The target is an excisionase family DNA binding protein from Pseudomonadota: MNKVKTGPAKKFLSTREAAARLGVALSTIQTWVETGVLPAWKTAGGHRRIPADAVDAIRLRKQAVLTEAPTPEVFKVLVVEDDAVLRELYRRQFTEWNLPIQLLMAEDGFEGLMLIGRHNPDLIIADLSMPGLDGFKMIRKIKSQSTPIRGVIIVVTALTVTEIAAQGGLPADIPVYPKPVPFAALRPLVEHMARRLVTS

Our starting binder is a nanobody: EVQLVESGGGLVQAGESLRLSCAASGSISGYLFIGWYRQPPGKQREGVAAIFSDGFLFYAESVKGRFAISKANAKNTVYLQMNSLRPEDTAVYYCKVLLPSGSYWGQGTQVTVSS

Co-folded model of the target and the binder:
Amino acid sequence: MNKVKTGPAKKFLSTREAAARLGVALSTIQTWVETGVLPAWKTAGGHRRIPADAVDAIRLRKQAVLTEAPTPEVFKVLVVEDDAVLRELYRRQFTEWNLPIQLLMAEDGFEGLMLIGRHNPDLIIADLSMPGLDGFKMIRKIKSQSTPIRGVIIVVTALTVTEIAAQGGLPADIPVYPKPVPFAALRPLVEHMARRLVTS
Amino acid sequence: EVQLVESGGGLVQAGESLRLSCAASGSISGYLFIGWYRQPPGKQREGVAAIFSDGFLFYAESVKGRFAISKANAKNTVYLQMNSLRPEDTAVYYCKVLLPSGSYWGQGTQVTVSS
Repeated sequence: MNKVKTGPAKKFLSTREAAARLGVALSTIQTWVETGVLPAWKTAGGHRRIPADAVDAIRLRKQAVLTEAPTPEVFKVLVVEDDAVLRELYRRQFTEWNLPIQLLMAEDGFEGLMLIGRHNPDLIIADLSMPGLDGFKMIRKIKSQSTPIRGVIIVVTALTVTEIAAQGGLPADIPVYPKPVPFAALRPLVEHMARRLVTS
Repeated sequence: EVQLVESGGGLVQAGESLRLSCAASGSISGYLFIGWYRQPPGKQREGVAAIFSDGFLFYAESVKGRFAISKANAKNTVYLQMNSLRPEDTAVYYCKVLLPSGSYWGQGTQVTVSS
């Protein structure tokens, strides 16, 4: 992996400097620090310091995630699903619904956390069984944030209730739907939530 | 009840072709997609190609331009033509049908590509 250092680079960056280097909002950096996407520590004065090489690694590793501009007026749905065929199914169903939404896709929990920090989606539809950072770990990192996300998390999974319990369960406020993906139930939910966002 | 039977797997040399078949018994009317998944040795199962109910053909990036999925409606059969095979294509290949009522899988067919 090629680590790029250009100009007078610091070894450590403030949250503001990291945001500027990555072209993202300060709140995105804060979320990434709190969810572990970026490592950080606090100085004696309470300021966070972020390794510059960790910031550069994000830029190099997930360039596509960083290049899409957030659209604050549009209801955003993030789907976190490792099955490429199921991701395509989601894409096609949401397109058919012809709702004024922005659909975001993540292949694993790490990419999910990056998109959550970058876009602050209104609805997160997540599978639990994924390679790398699984859906349980992703949800726990989201719920551990000092500033709660504004979005609603729902789970769509092939795991049974027993299998979920064996993994330590989920927070009680997270609805769980069994696969196959229940698009008939999801459509009116998305429609209702999108209308509430516009009128609130 | 839907049952899926795959055939056409085997041992081939790199650069050769194979054609997999998946015959469905029972009704698959109303399917969301029909497709192929594969499980490489020591790895998780991954989607390879699918036909969606509107006729859209999906391919994983690793197989685009080499694999072709098709369906013979009269025979209730889905085919996967695999050209320019590579050792990395070695896997157990599974047929899947997704209906609103549930997922149905075949038992799998082994494809082994030697270098």

The site centers on a helical stretch of the target, where hydrophobic A84, V85, L86 and L89 sit beside charged E88 and R92. Target D83 and P180 lie in nearby loops. Numbering runs sequentially along each chain, without an antibody scheme.

The binder covers the helix with L32 and F33 from CDR1, and A50, F52, F56 and F58 from CDR2. Its framework Y37 hydrogen-bonds to target D83, and its D54 forms a salt bridge with target R92.

All structures and outcomes here are computed, not measured. Each design is built on, and compared with, the best so far, which we call the baseline.

## Design 1

We begin with F58L+L99V. Binder F58 rests against target A84, V85 and E88, while L99, in CDR3, grazes target P180. This design is predicted to bind worse, and we keep the starting baseline. No reliable pose emerges, but leucine may cover the helix less well than a flat ring.

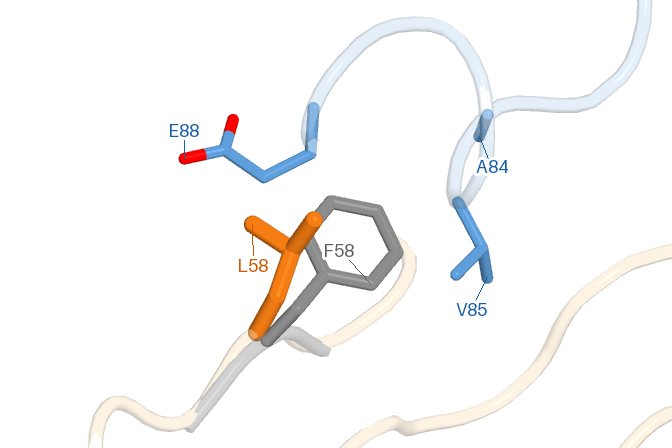
F58L overlaid on the earlier pose, with the old side chain gray, the new one orange, and target A84, V85 and E88 blue. Here and below, any dashes link polar atoms that lie close in one sampled model; the discussion ignores those that don't recur across predictions.

## Design 2

F33I+F58V replaces two rings with branched side chains. Binder F33 lies on target V85, L86 and L89, sharing V85 with F58. The pair is predicted to bind worse and is dropped. Its placement is uncertain, perhaps because V85 loses cover from two sides.

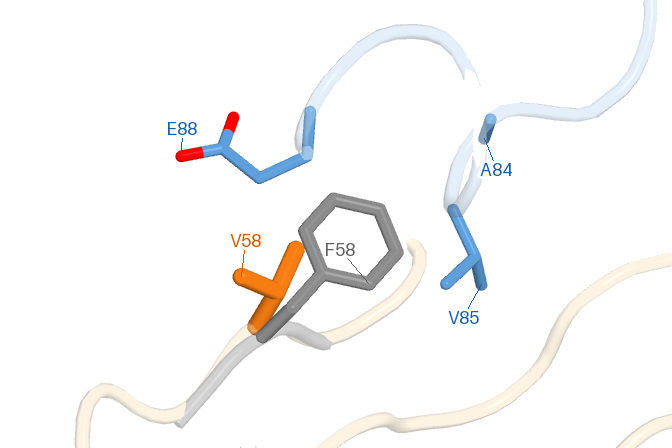
F58V overlaid on the earlier pose, beside target A84, V85 and E88.

## Design 3

Next comes F56A+G102M. Binder F56 leans on target E88 and R92, and G102, in CDR3, only brushes target P180. This one is predicted to bind far better, so both changes enter the baseline.

A56 keeps a faint contact with R92, M102 still only brushes P180, and binder L98 now settles against that proline. Removing a bulky ring from charged neighbors may let the binder seat better, though we cannot credit either change alone.

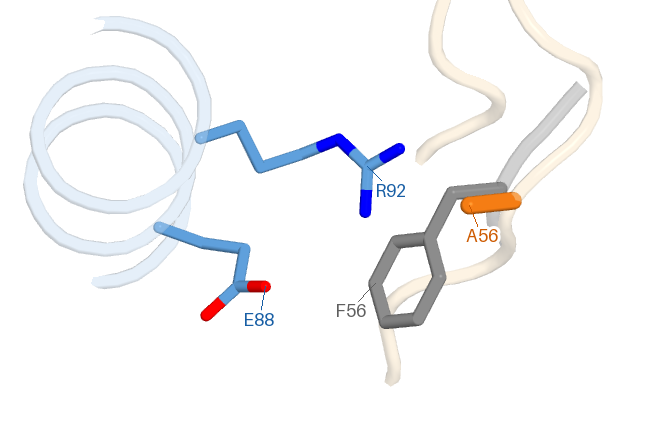
F56A beside target E88 and R92.

## Design 4

With F33A+F52I, we alter the binder ring on target V85, L86 and L89, and the one on E88, L89 and R92. The result is predicted to bind far worse, and the baseline stays. There is no trustworthy pose, but shrinking both side chains plausibly uncovers L89.

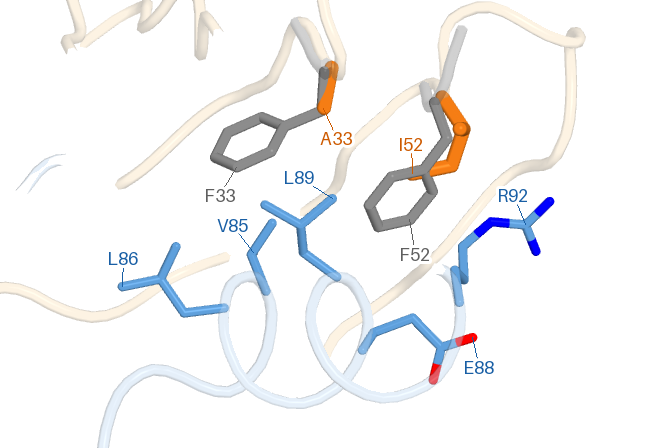
F33A+F52I overlaid on the earlier pose, with target V85, L86, E88, L89 and R92.

## Design 5

F58L+S103I changes the binder's ring over target A84, V85 and E88, plus a CDR3 serine that skims target P180. It is predicted to bind far worse, and we discard it. The binder has no dependable placement. Losing the ring is a likely cause, although I103 could contribute.

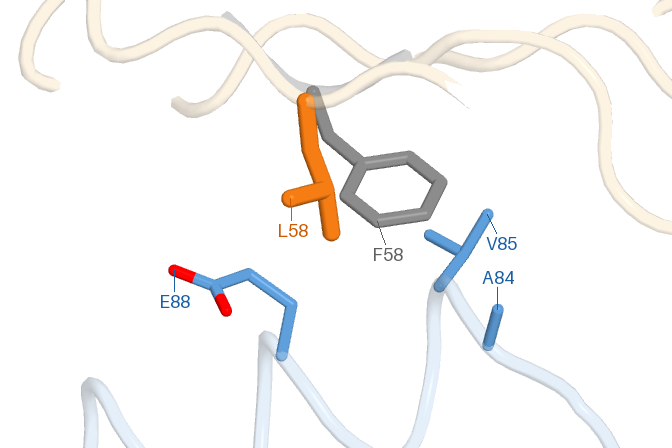
F58L on the earlier pose, near target A84, V85 and E88.

## Design 6

Now take L32A+F58M. Binder L32 contacts target L89 and F183, while F58 covers A84, V85 and E88. Predicted to bind far worse, this pair is also left behind. The pose is unresolved. Alanine probably lacks leucine's reach, and flexible methionine may be a poor substitute for a rigid ring.

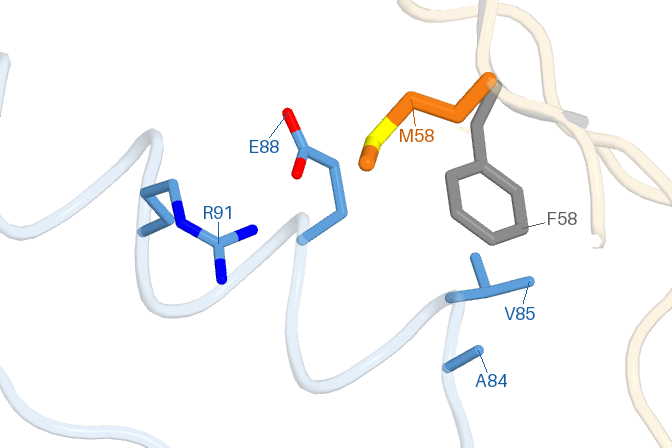
F58M on the earlier pose, near target A84, V85, E88 and R91.

## Design 7

F33L+F52L puts leucines in place of the two binder rings that meet over target L89. The design is predicted to bind far worse and is not kept. It adopts a different pose, with both leucines on target M114 and L52 also on R118. That suggests hydrophobicity alone does not hold the original site, and shape matters too.

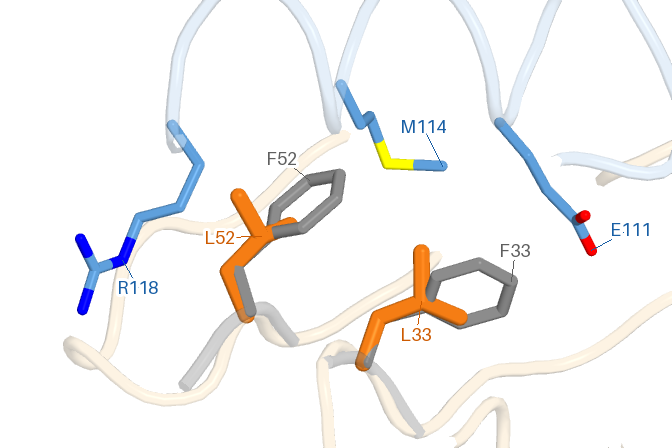
F33L+F52L with the old binder overlaid on the new pose, near target E111, M114 and R118.

## Design 8

L98A+S101G trims CDR3, where L98 rests on target P180 and S101 just reaches it. This version is predicted to bind far worse, so the baseline holds. The pose shifts, and neither new residue keeps a consistent target contact. Leucine may have anchored the loop, and glycine may loosen it.

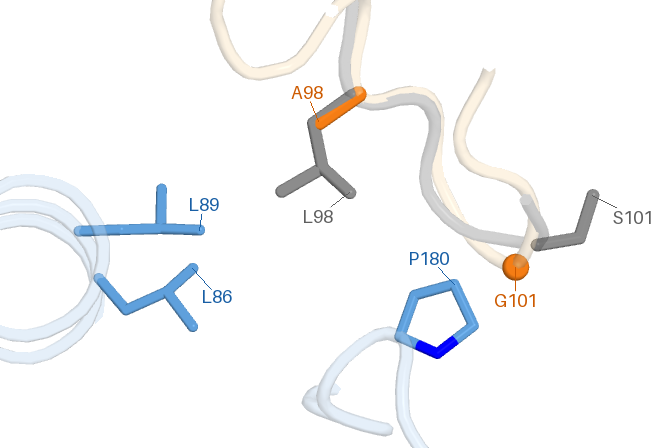
L98A+S101G with target L86, L89 and P180.

## Design 9

Still in CDR3, we have L99F+P100H. Both old residues lightly touch target P180, and P100 also grazes target V181. The variant is predicted to bind far worse and is set aside. With no credible pose, contacts do not explain this. Losing proline's rigidity might reshape the loop.

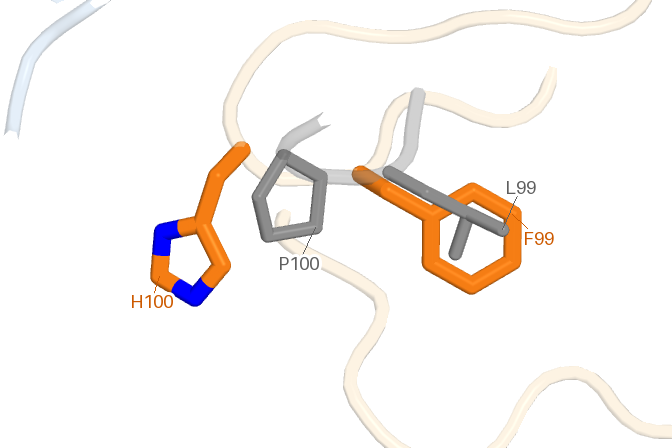
L99F+P100H on the earlier pose, with no target residue close enough to draw.

## Design 10

F58L+M102Q replaces the binder ring on target A84, V85 and E88, and the methionine at the edge of target P180. It is predicted to bind far worse, and neither change stays. The new contacts are uncertain, but F58L has now fared poorly with three different partners, which casts suspicion on the leucine.

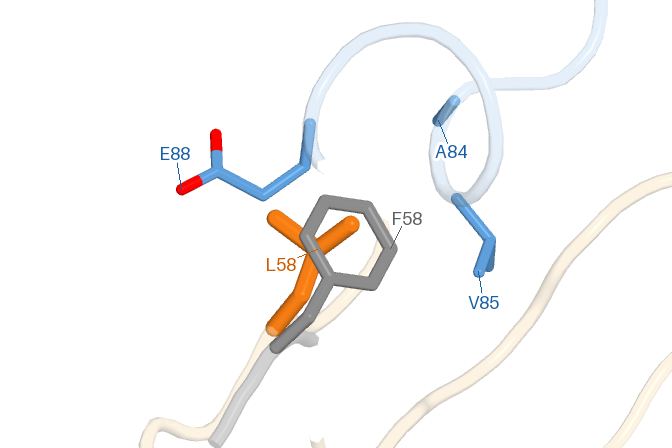
F58L beside target A84, V85 and E88.

## Design 11

In F52L+F58L, we change two CDR2 rings that together span the target helix from A84 to R92. The combination is predicted to bind far worse, leaving the baseline intact. No convincing pose appears. Presumably two leucines offer too little surface along the helix.

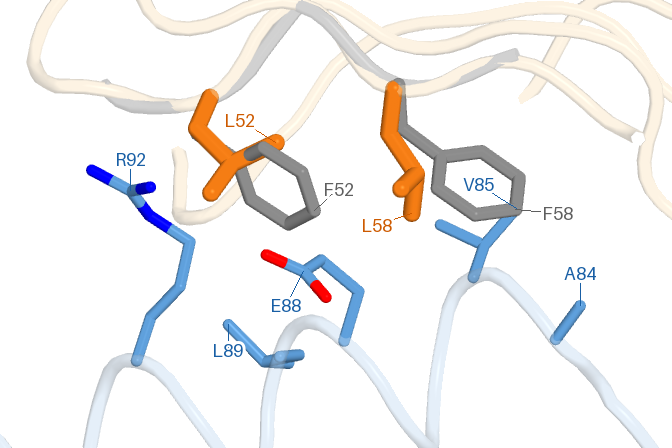
F52L+F58L on the earlier pose, with target A84, V85, E88, L89 and R92.

## Design 12

F58N+S101F removes the binder ring over target A84, V85 and E88, and adds one where serine skims target P180. This exchange is predicted to bind far worse and is dropped. We cannot place it reliably, but small, polar asparagine seems ill suited to covering alanine and valine.

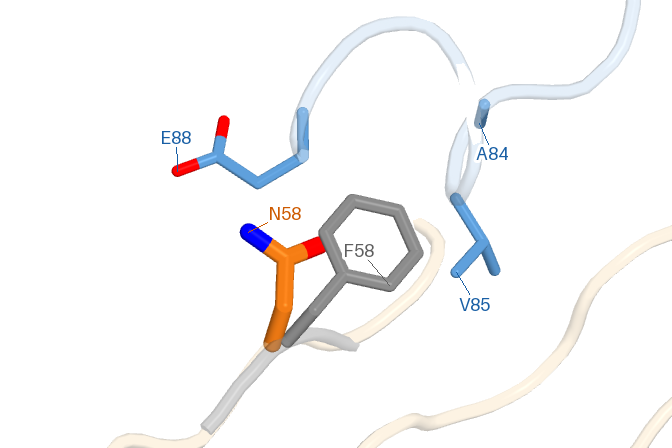
F58N on the earlier pose, near target A84, V85 and E88.

## Design 13

L32F+F58Y enlarges the binder residue on target L89 and F183, and adds a hydroxyl to the ring on A84, V85 and E88. Conservative as that sounds, it is predicted to bind far worse, and the baseline stands. The pose is in doubt. F32 might crowd its neighbors, or the hydroxyl might be costly to bury.

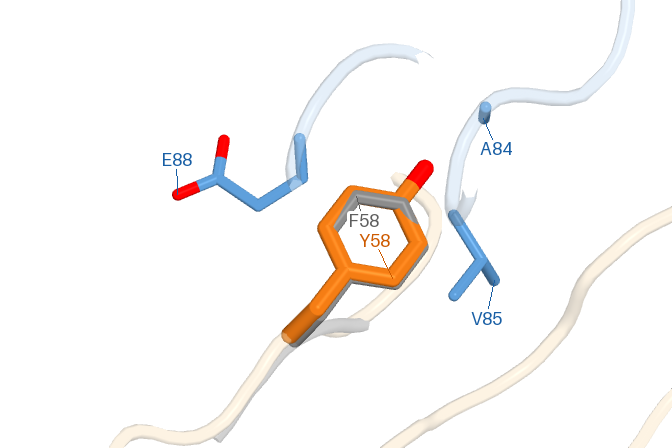
F58Y beside target A84, V85 and E88.

## Design 14

Consider F58W+M102A. Binder F58 covers target A84, V85 and E88, and M102 has only a glancing contact with target P180. This design is predicted to bind better and becomes the baseline.

W58 covers the same residues, A102 still grazes P180, and binder A50 eases away from target V85. The contacts alone do not explain the gain. Tryptophan's broader, largely nonpolar face may fit the helix more fully, but M102A could also contribute.

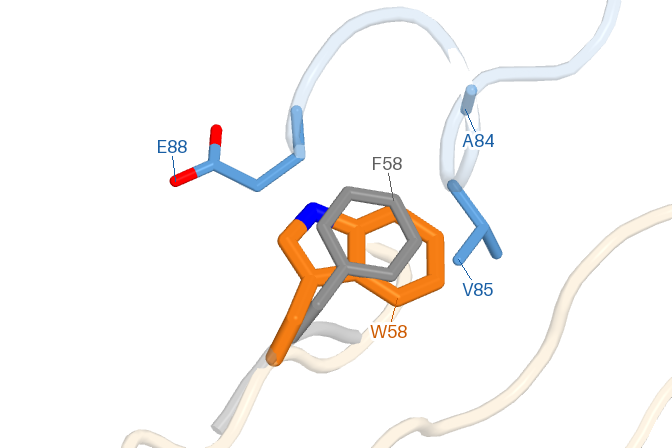
F58W beside target A84, V85 and E88.

## Design 15

W58I+P100Y replaces that tryptophan on target A84, V85 and E88, along with the CDR3 proline brushing target P180. The result is predicted to bind far worse, so W58 and P100 remain. Without a secure pose, we can only suspect lost aromatic surface, an altered loop, or both.

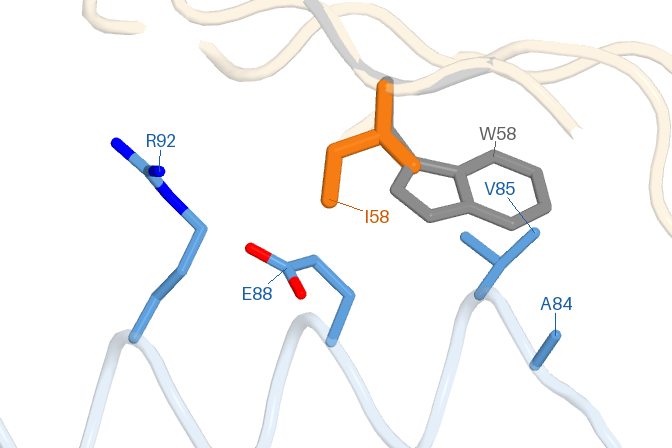
W58I on the earlier pose, near target A84, V85, E88 and R92.

## Design 16

In A50P+L98F, the binder's alanine hardly reaches target V85, and its leucine sits on target P180. This pair is predicted to bind far worse and is not carried forward.

P50 now presses on V85, and F98 reaches target L86 and L89 as well as P180, but binder F52 loses its contact with V85. The new side chains may disturb the existing fit, or proline may strain the backbone. Added contacts need not improve an interface.

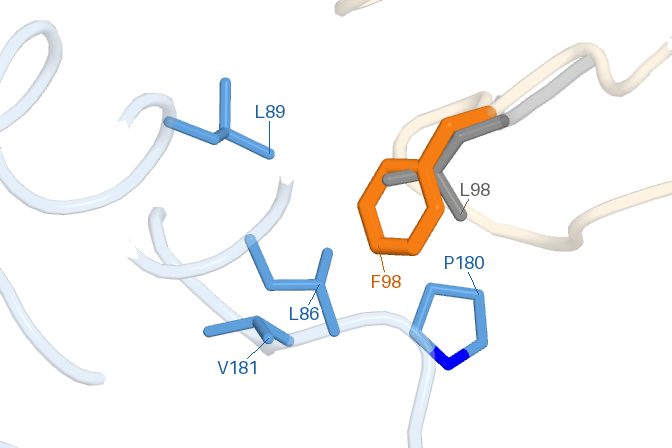
L98F with target L86, L89, P180 and V181.

## What this target wants

Design 14 is the best overall. It carries F56A+F58W+G102A relative to the starting nanobody, and is predicted to bind far better than that start, with a confidently modelled interface.

Here is its sequence: EVQLVESGGGLVQAGESLRLSCAASGSISGYLFIGWYRQPPGKQREGVAAIFSDGALWYAESVKGRFAISKANAKNTVYLQMNSLRPEDTAVYYCKVLLPSASYWGQGTQVTVSS

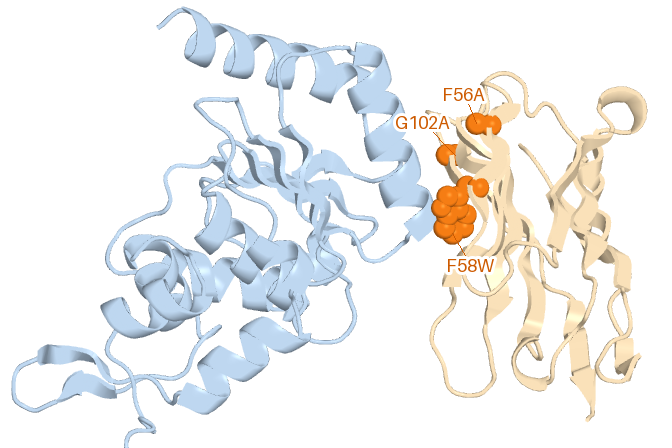
The final complex, with the target pale blue, the binder pale orange, and side chains that differ from the start as orange spheres.

Because the changes come in pairs, our lessons about single positions are inferences. The predictions favor an aromatic cover for the target helix: binder F33 on V85, L86 and L89, binder F52 on V85, E88, L89 and R92, and tryptophan or phenylalanine at binder position 58 on A84, V85 and E88.

At the flanks they favor leucines, with L32 on target L89 and F183, and L98 on target P180. Binder Y37 and D54 keep their polar links to target D83 and R92, though no design tests them. Alanine is enough at binder positions 56 and 102.

The predictions argue against swapping the central rings for aliphatic or more polar side chains, resizing the flanking leucines, replacing binder P100, or putting proline at binder position 50.